# Mutations in a minibinder against a Myxococcales DUF2914 protein

The starting design is a helical minibinder of 81 residues, set against a DUF2914 domain-containing protein from a Myxococcales bacterium. All structures and binding effects described here come from computational models, and none is an experimental result.

Target sequence: MAQTEAPATAATAEVKAAKGVENREPVEEGTTFAAGTTVWCWSLLRNSEGAAKHVWKKDGKPVWTANHKIRSKRWTTYSRRKLSKPGSYSVDVLGADDAVLGSVSFTIE

Starting binder sequence: MTLEEFEDAAADIMQDAQENKDFVDAGARILATARKGGVSVALDIARELVEENKSYKSQKYAENRKKLLRLVEAYAESLAQ

A model of the two together, with the target as the first chain:
Amino acid sequence: MAQTEAPATAATAEVKAAKGVENREPVEEGTTFAAGTTVWCWSLLRNSEGAAKHVWKKDGKPVWTANHKIRSKRWTTYSRRKLSKPGSYSVDVLGADDAVLGSVSFTIE
Amino acid sequence: MTLEEFEDAAADIMQDAQENKDFVDAGARILATARKGGVSVALDIARELVEENKSYKSQKYAENRKKLLRLVEAYAESLAQ
Repeated sequence: MAQTEAPATAATAEVKAAKGVENREPVEEGTTFAAGTTVWCWSLLRNSEGAAKHVWKKDGKPVWTANHKIRSKRWTTYSRRKLSKPGSYSVDVLGADDAVLGSVSFTIE
Repeated sequence: MTLEEFEDAAADIMQDAQENKDFVDAGARILATARKGGVSVALDIARELVEENKSYKSQKYAENRKKLLRLVEAYAESLAQ
């Protein structure tokens, strides 16, 4: 028997890159940061309880994964890295079963 | 207080201290227990959480644990009405 029930509300993620996170909000959100900046990936997940991941990529290739557990239907979580190498970066936010719920891209220069 | 209101308030407390993994894990157990109607068990968990923290020096961790206990108490009292 196939599993056919979907959640009443779809899982989503809002994702931003920033220089910091204060009081669960991104601070100095941006798309370009200087080399050596600690960049934060801030995300707000909805209807996505369970395992979640931030998959950090450089030039499209995964370089680091931060693991999260989402414990409510509305949950803010974040990860950070100091990025010294210039390039094109992105972070995918994965929910349960590694579904990509959202992404953010930015440049280090 | 409805179950949804309780869950939302508990999640806010947990998110404010999400770096404290043991606290957040206990909060998740409290939520799961309350969803099943086990409010007295949820109260026991919250009380133990506060009691365990008496040996800690951190006032931040103590306050978050007390906040959660007060919330569970308020929820339990609302169900007894």

The binder rests its first two helices on a patch of target strands and loops. In helix 1, D12 and D16 form salt bridges with target R24, while M14 lies against target R71 and W75. Binder Q15 contacts target R24 and W75 and hydrogen-bonds to the backbone of target T76. Binder Q18, in the connecting loop, hydrogen-bonds to target T76 and T77 and leans on target Y78. In helix 2, V24 touches target R71 and W75, A28 and D25 meet target R71 through packing and a salt bridge respectively, and R35 pairs with target E49.

Each trial mutates the parent, meaning the best binder so far, and is compared with it.

Trial 1. With Q15->G, D16->N, D25->T and L31->H installed, the design is predicted to be an inferior binder. The model cannot place it reliably on the target. The mutations remove the acids that pair with target R24 and R71, strip away the side chain that position 15 lays on target W75, and alter a marginal contact between L31 and target R71. Lost charge pairing and packing are plausible causes, but their effects cannot be separated.

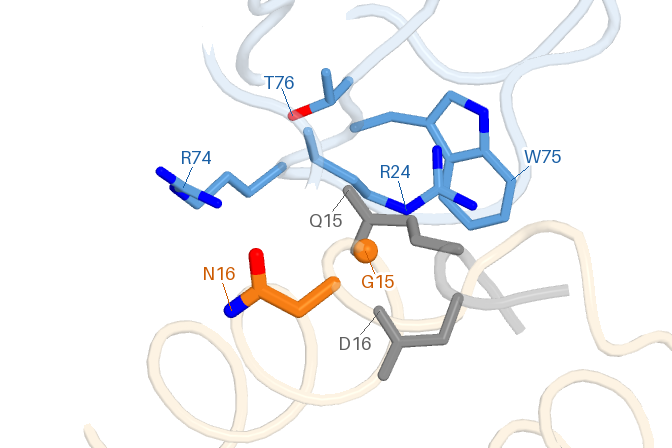
Q15->G and D16->N near target R24, R74, W75 and T76, with old side chains in gray, new ones in orange and target residues in blue. The close-ups each come from a single predicted structure, whose polar contacts are dashed; the discussion ignores those that don't recur across predictions.

Trial 2. The variant with E4->Q, D16->N, V24->S and D25->H is expected to bind less tightly than the parent. No dependable binding mode emerges. Binder E4 has no lasting contact to lose, but D16 and D25 again give up their negative charge, and serine offers less nonpolar surface than V24 does to target R71 and W75. The starting design remains the parent.

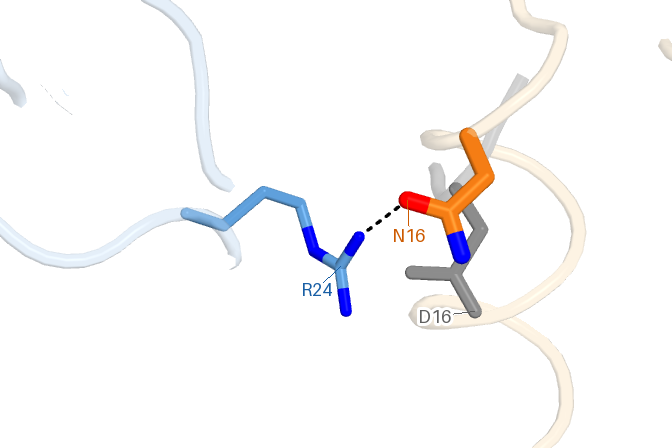
D16->N beside target R24.

Trial 3. The sequence containing A11->G, D12->Y, Q15->R and D16->A binds more loosely in the model. Its position on the target is uncertain. Both acidic partners of target R24 are gone, and a positive charge now occupies position 15, which faces that arginine in the parent. Glycine at 11, where alanine grazes target S72 and W75, may also destabilize helix 1.

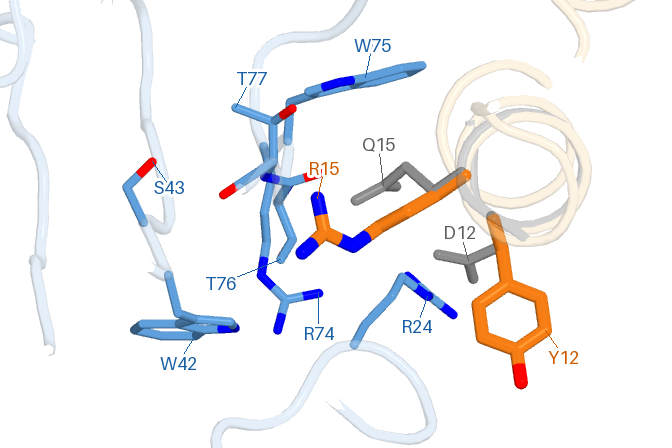
Q15->R and D12->Y, with the variant overlaid on the parent's pose, near target R24, W42, R74, W75 and T76.

Trial 4. Once Q15->M is introduced, the predicted interaction strengthens greatly. This helix 1 position keeps its contacts with target R24 and W75 and trades its hydrogen bond to the target T76 backbone for packing against that residue. Methionine is flexible and nonpolar, so it probably suits the tryptophan ring and the hydrocarbon stem of the arginine better than an amide does. The mutation is made alone, so the gain can be assigned to it, and this variant becomes the parent.

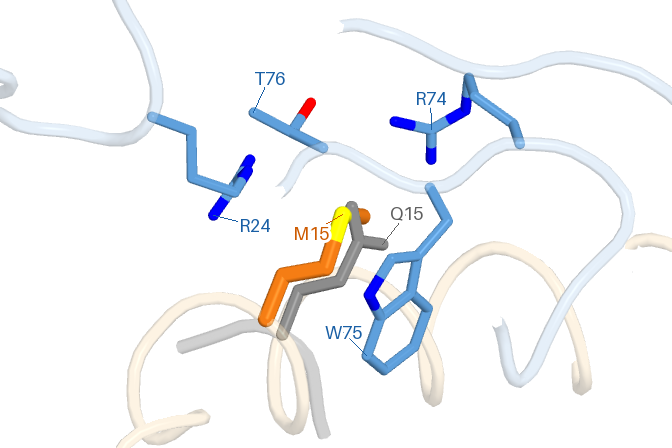
Q15->M among target R24, R74, W75 and T76.

Trial 5. With Q18->E, V24->K and A80->S in place, the model predicts a poorer binder. Loop residue 18 loses its hold on target T76, T77 and Y78, and binder M14 comes away from target R71. Lysine at 24 still lies against R71, and S80 in helix 4 stays clear of the target. A new salt bridge from binder D25 to target K69 apparently does not make up for the losses.

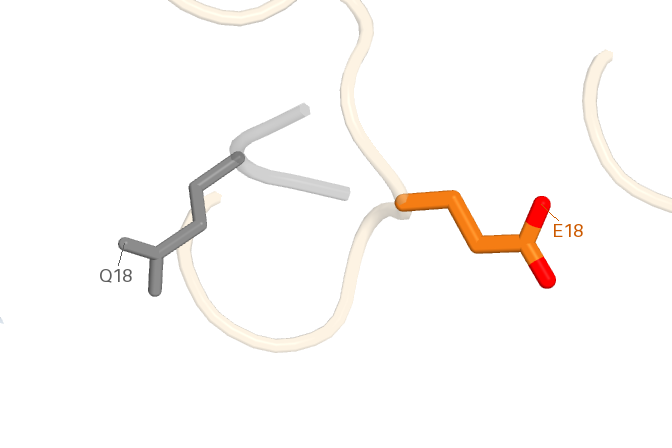
Q18->E, with the parent overlaid on the variant's pose and no target residue near enough to be drawn.

Trial 6. The V24->L variant is predicted to bind less tightly than the parent. Leucine maintains the helix 2 packing on target R71 and adds a backbone hydrogen bond with it, while binder Q18 stops packing against target T77. A small shift in seating is possible, but the contacts do not clearly explain the decline.

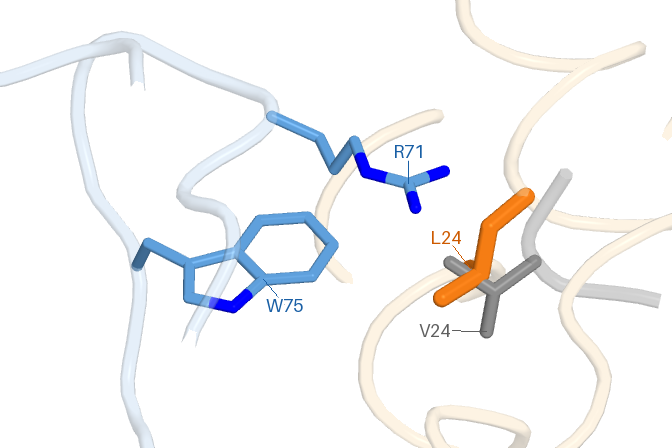
V24->L next to target R71 and W75.

Trial 7. The sequence carrying D12->W, D16->S, Q18->K and E19->V is modelled as binding far more loosely. It has no reliable placement. In the parent, D12 bridges target R24 and R74 and D16 also pairs with R24, and neither tryptophan nor serine can supply that charge. Lysine at 18 replaces a hydrogen-bonding loop residue, and removing E19, although it makes no stable contact, further reduces the negative charge near a basic surface.

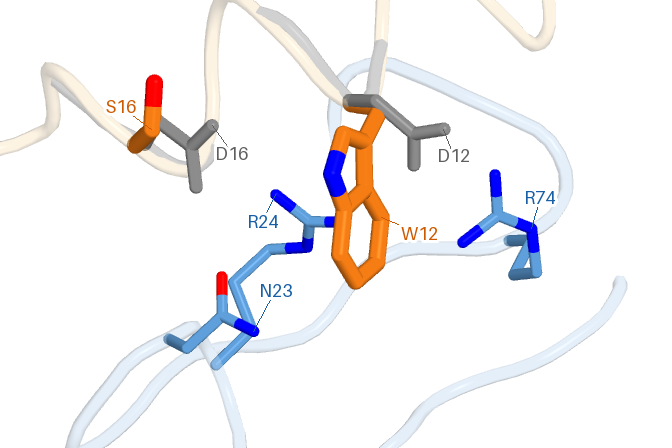
D12->W and D16->S, with the variant overlaid on the parent's pose, near target N23, R24 and R74.

Trial 8. Once D8->N is introduced, the computed interaction weakens sharply. In the parent, this helix 1 aspartate forms a salt bridge with target R74, whereas the variant cannot be docked with confidence. Asparagine has nearly the same size and shape but is neutral, so the charge itself is probably what matters.

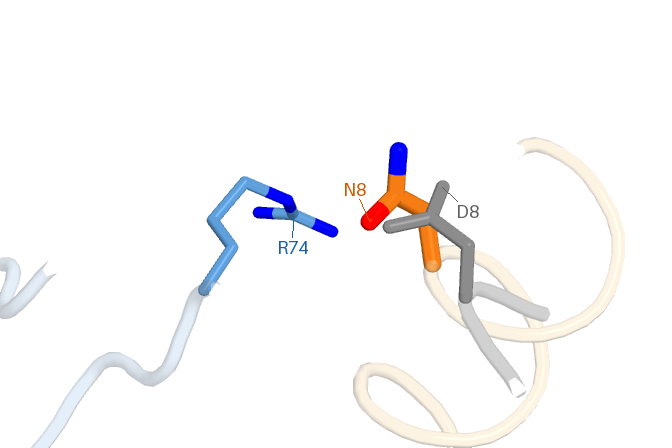
D8->N beside target R74.

Trial 9. With D8->Y, M14->Y and Q18->Y installed, the design is expected to be a far inferior binder. The model finds no convincing arrangement of the complex. Rigid rings replace the flexible side chains that meet target R71 and W75 (from position 14) and T76 to Y78 (from position 18). They may fit badly, but trial 8 suggests that losing the acid facing target R74 could be enough.

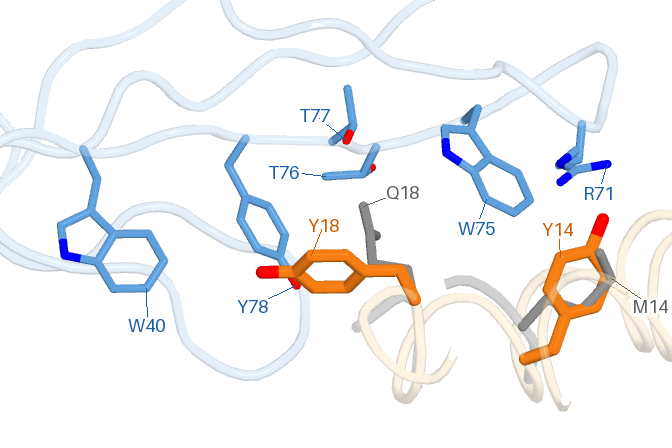
Q18->Y and M14->Y, with the variant overlaid on the parent's pose, near target R71, W75, T76, T77 and Y78.

Trial 10. The variant with K21->E, V24->K and A32->K is predicted to bind more tightly than the parent. All three sit in helix 2. Position 21, previously without a stable contact, gains a salt bridge to target R71. K24 packs against target R71 and W75 despite sharing the arginine's charge, and K32 just reaches target E49. There are apparent costs: binder Q18 loses its hydrogen bonds to target T76 and T77, binder A11 loses packing on target W75, and binder E7 and R35 approach the like charges of target E49 and K73, respectively. Because V24->K also appears in trial 5, the new salt bridge is the likeliest source of the gain, though it is not tested alone. All three mutations are carried forward.

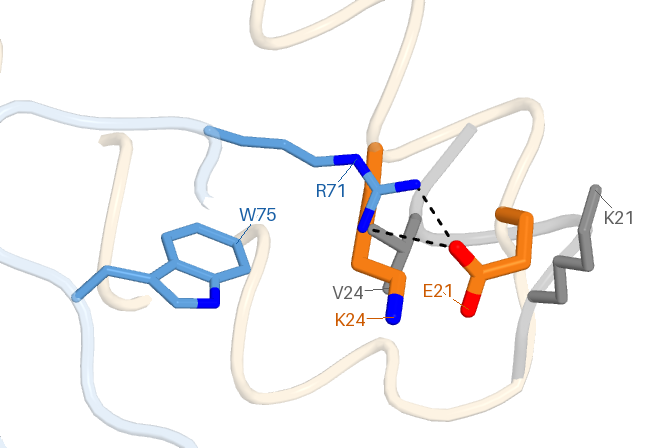
V24->K and K21->E near target R71 and W75.

Trial 11. The sequence containing D12->F, D16->N, E21->D and D25->T binds much more loosely in the model. No trustworthy pose is found. The mutations remove acids that pair with target R24, R74, K69 and R71, and they shorten another partner of R71 at position 21. The result fits a need for negative charge along both helices without showing which site matters most.

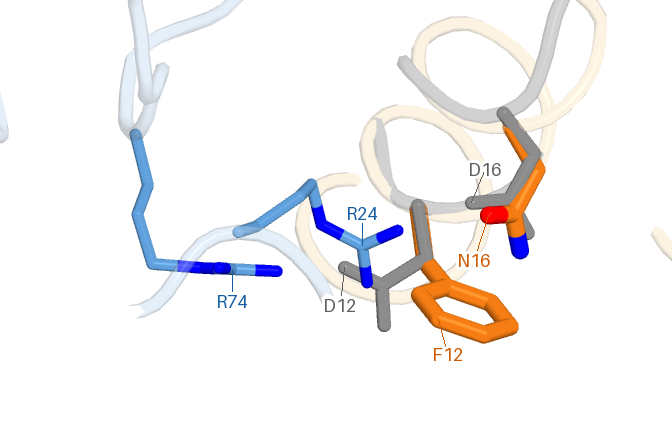
D12->F and D16->N, with the variant overlaid on the parent's pose, near target R24 and R74.

Trial 12. Once E21->L, K24->R, D25->E and L31->D are introduced, the predicted interaction weakens greatly. The binding mode is unresolved. Leucine at 21 cannot form a salt bridge with target R71, and the changes at 24 and 25 keep their charges but alter the shapes around that arginine. Aspartate at 31 replaces a nonpolar contact with target S72. Any of these could disturb how helix 2 sits.

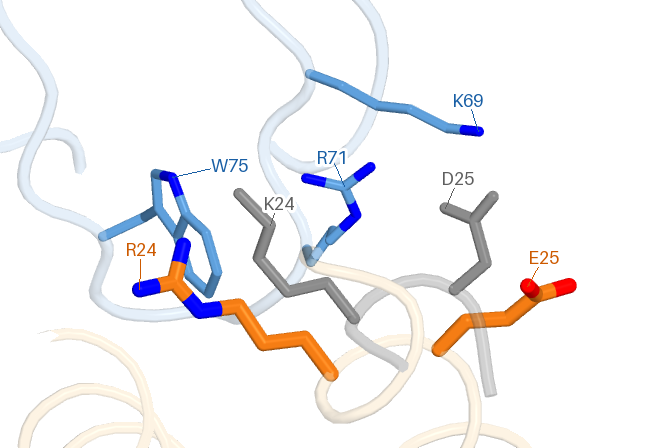
K24->R and D25->E, with the variant overlaid on the parent's pose, near target K69, R71 and W75.

Trial 13. With Q18->E, N20->D, D44->S and S58->A installed, the design is predicted to be a superior binder. Glutamate at 18 keeps the hydrogen bond that glutamine makes to target Y78 in the parent. Positions 20 (loop), 44 (helix 3) and 58 (helix 4) make no persistent target contact before or after. Binder E7 no longer sits near target E49, which may relieve repulsion, and a more acidic loop may suit the basic patch, but the contacts offer little firm explanation. Q18->E is also part of the poorer variant in trial 5, so it is no guarantee of a gain. This variant, with all four mutations, becomes the parent.

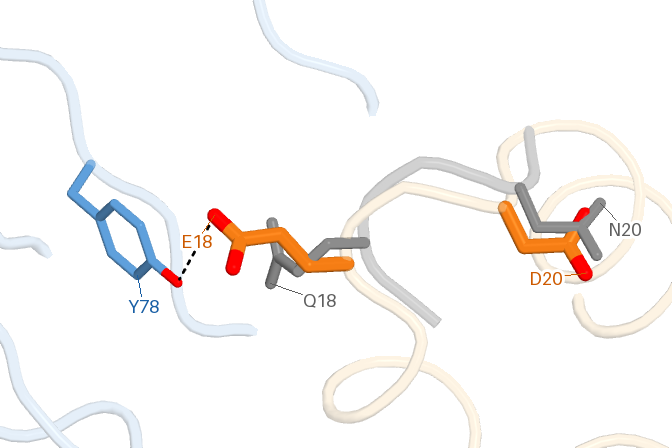
Q18->E and N20->D near target Y78.

Trial 14. The variant with M15->E, E18->L and E21->Y is expected to bind far less tightly than the parent. Glutamate at 15 retains the packing and adds a salt bridge to target R24 and hydrogen bonds to target T76. However, L18 loses the hydrogen bond to target Y78 and Y21 loses the salt bridge to target R71, leaving only glancing contacts. These losses, perhaps with the cost of partly burying a charge at 15, appear to outweigh the new polar bonds.

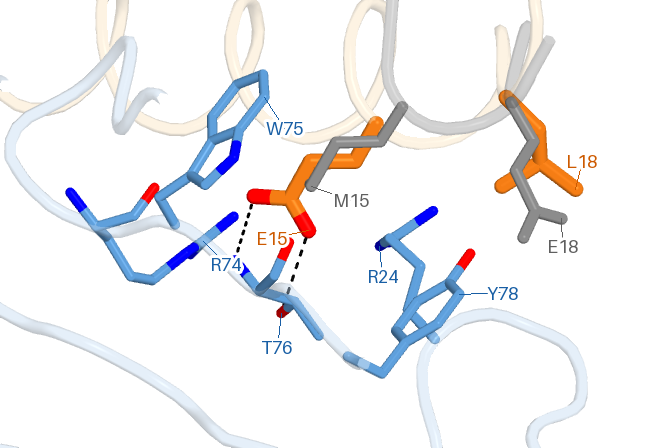
M15->E and E18->L near target R24, R74, W75, T76 and Y78.

Trial 15. The sequence carrying A11->M, E18->P and L31->V is computed to bind much more loosely. Its placement is unreliable, so the causes can only be inferred. Binder A11 lightly touches target S72, R74 and W75, and methionine may be too large for that gap. Proline constrains the loop and cannot reproduce the side-chain bond to target Y78, while valine has less reach toward target S72.

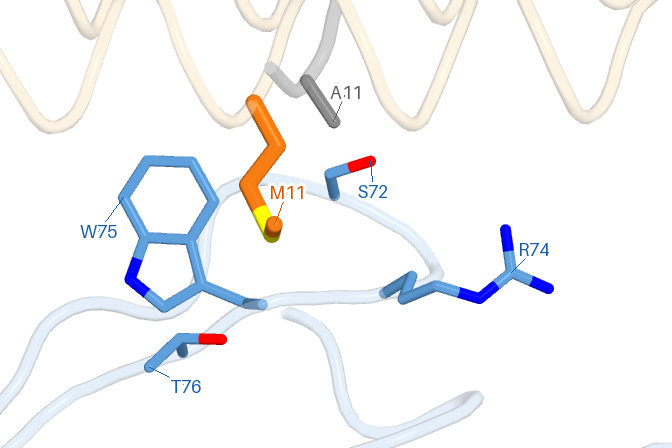
A11->M near target S72, R74, W75 and T76.

Trial 16. Once E18->Q, E21->K and R29->K are introduced, the modelled interaction weakens substantially. Glutamine at 18 still hydrogen-bonds to target Y78 and also packs against it, and position 29 in helix 2 stays out of the interface. The clear loss is at 21, where lysine only skims target R71 and the salt bridge disappears. Together with trials 10 and 14, this points to glutamate at 21 as an important contact.

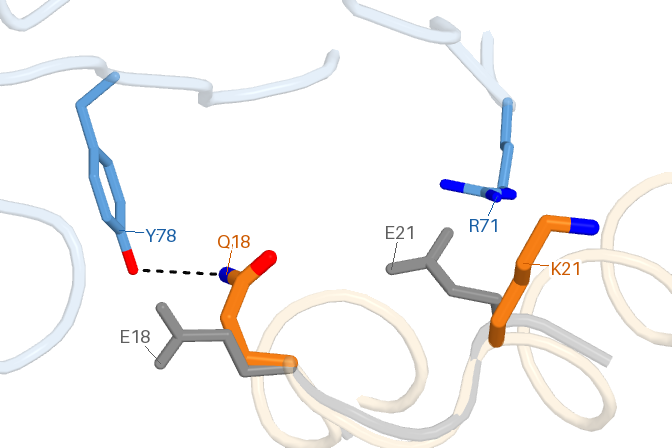
E18->Q and E21->K near target R71 and Y78.

Trial 17. With E18->R, K24->M and A28->E installed, the design is predicted to be a roughly equivalent binder. Arginine at 18 hydrogen-bonds to target T76 instead of Y78. Methionine at 24 keeps the packing on target R71 and W75, removes the like charge and adds a backbone hydrogen bond with R71. Binder E28 forms salt bridges with target K69 and R71 as binder E21 loses its own, and binder A11 and D12 gain packing on target W75 and R24, respectively. One acid may be substituting for the other, with no net benefit, and the parent is retained.

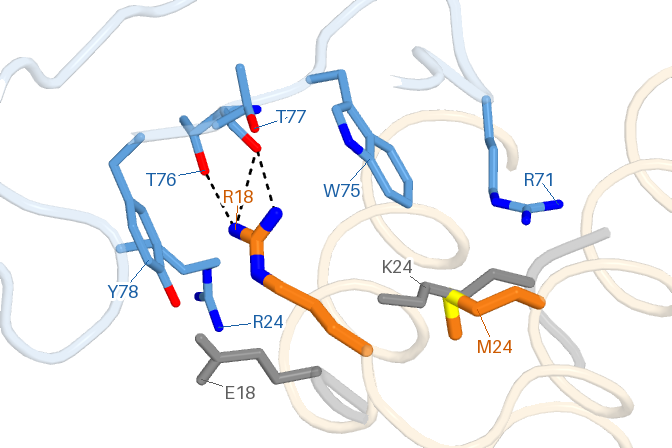
K24->M and E18->R near target R24, R71, W75, T76, T77 and Y78.

Trial 18. The R35->L variant is predicted to bind far less tightly than the parent. In the parent, this helix 2 arginine forms a salt bridge with target E49 while lying close to target K73. Leucine makes no lasting contact, and binder L31 also lifts off target S72. The bridge probably anchors this end of the helix and is worth more than any repulsion from K73 costs.

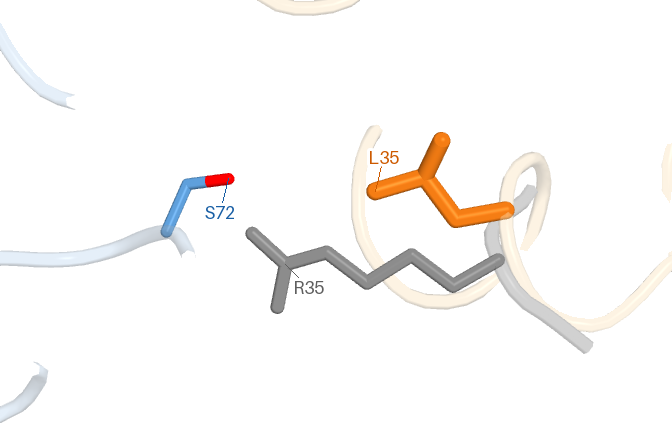
R35->L, with the parent overlaid on the variant's pose, near target S72.

The best design overall is that of trial 13, which carries Q15->M, Q18->E, N20->D, K21->E, V24->K, A32->K, D44->S and S58->A. Its interface is modelled with confidence, and it is predicted to bind far better than the starting design.

Final binder sequence: MTLEEFEDAAADIMMDAEEDEDFKDAGARILKTARKGGVSVALSIARELVEENKSYKAQKYAENRKKLLRLVEAYAESLAQ

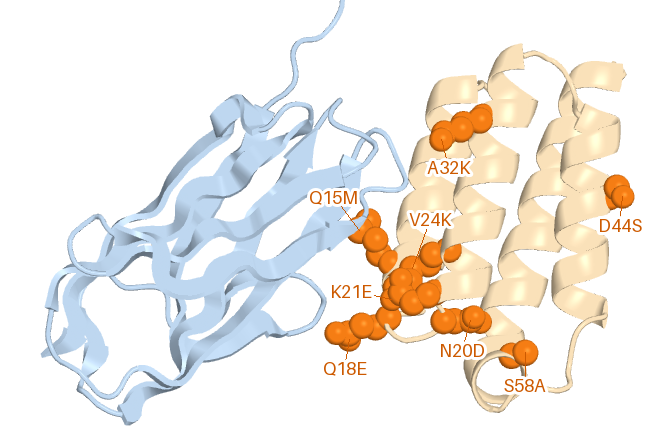
The final complex, with the target in pale blue, the binder in pale orange and side chains that differ from the start as orange spheres.

Against this largely basic site, the predictions favor a binder that surrounds a small nonpolar patch with well-placed acids. Single mutations give the firmest evidence, supporting aspartate at 8 for target R74, methionine at 15 for target R24, W75 and T76, and arginine at 35 for target E49. Combined mutations support D12 and D16 facing target R24, and E21 and D25 facing target R71, with D12 also reaching target R74 and D25 reaching target K69. Binder M14, K24, A28 and L31 complete the packing on target R71, S72 and W75. Position 18 appears to accept several polar side chains that hydrogen-bond to target T76 or Y78.

The predictions disfavor neutralizing or reversing the interface acids, replacing R35 with leucine, and exchanging valine for leucine at 24. Bulky residues at 11, 12 and 14 and nonpolar ones at 18 also warrant caution, although they appear only alongside other mutations. Extra hydrogen bonds or salt bridges do not by themselves improve predicted binding, especially when established contacts are lost in exchange.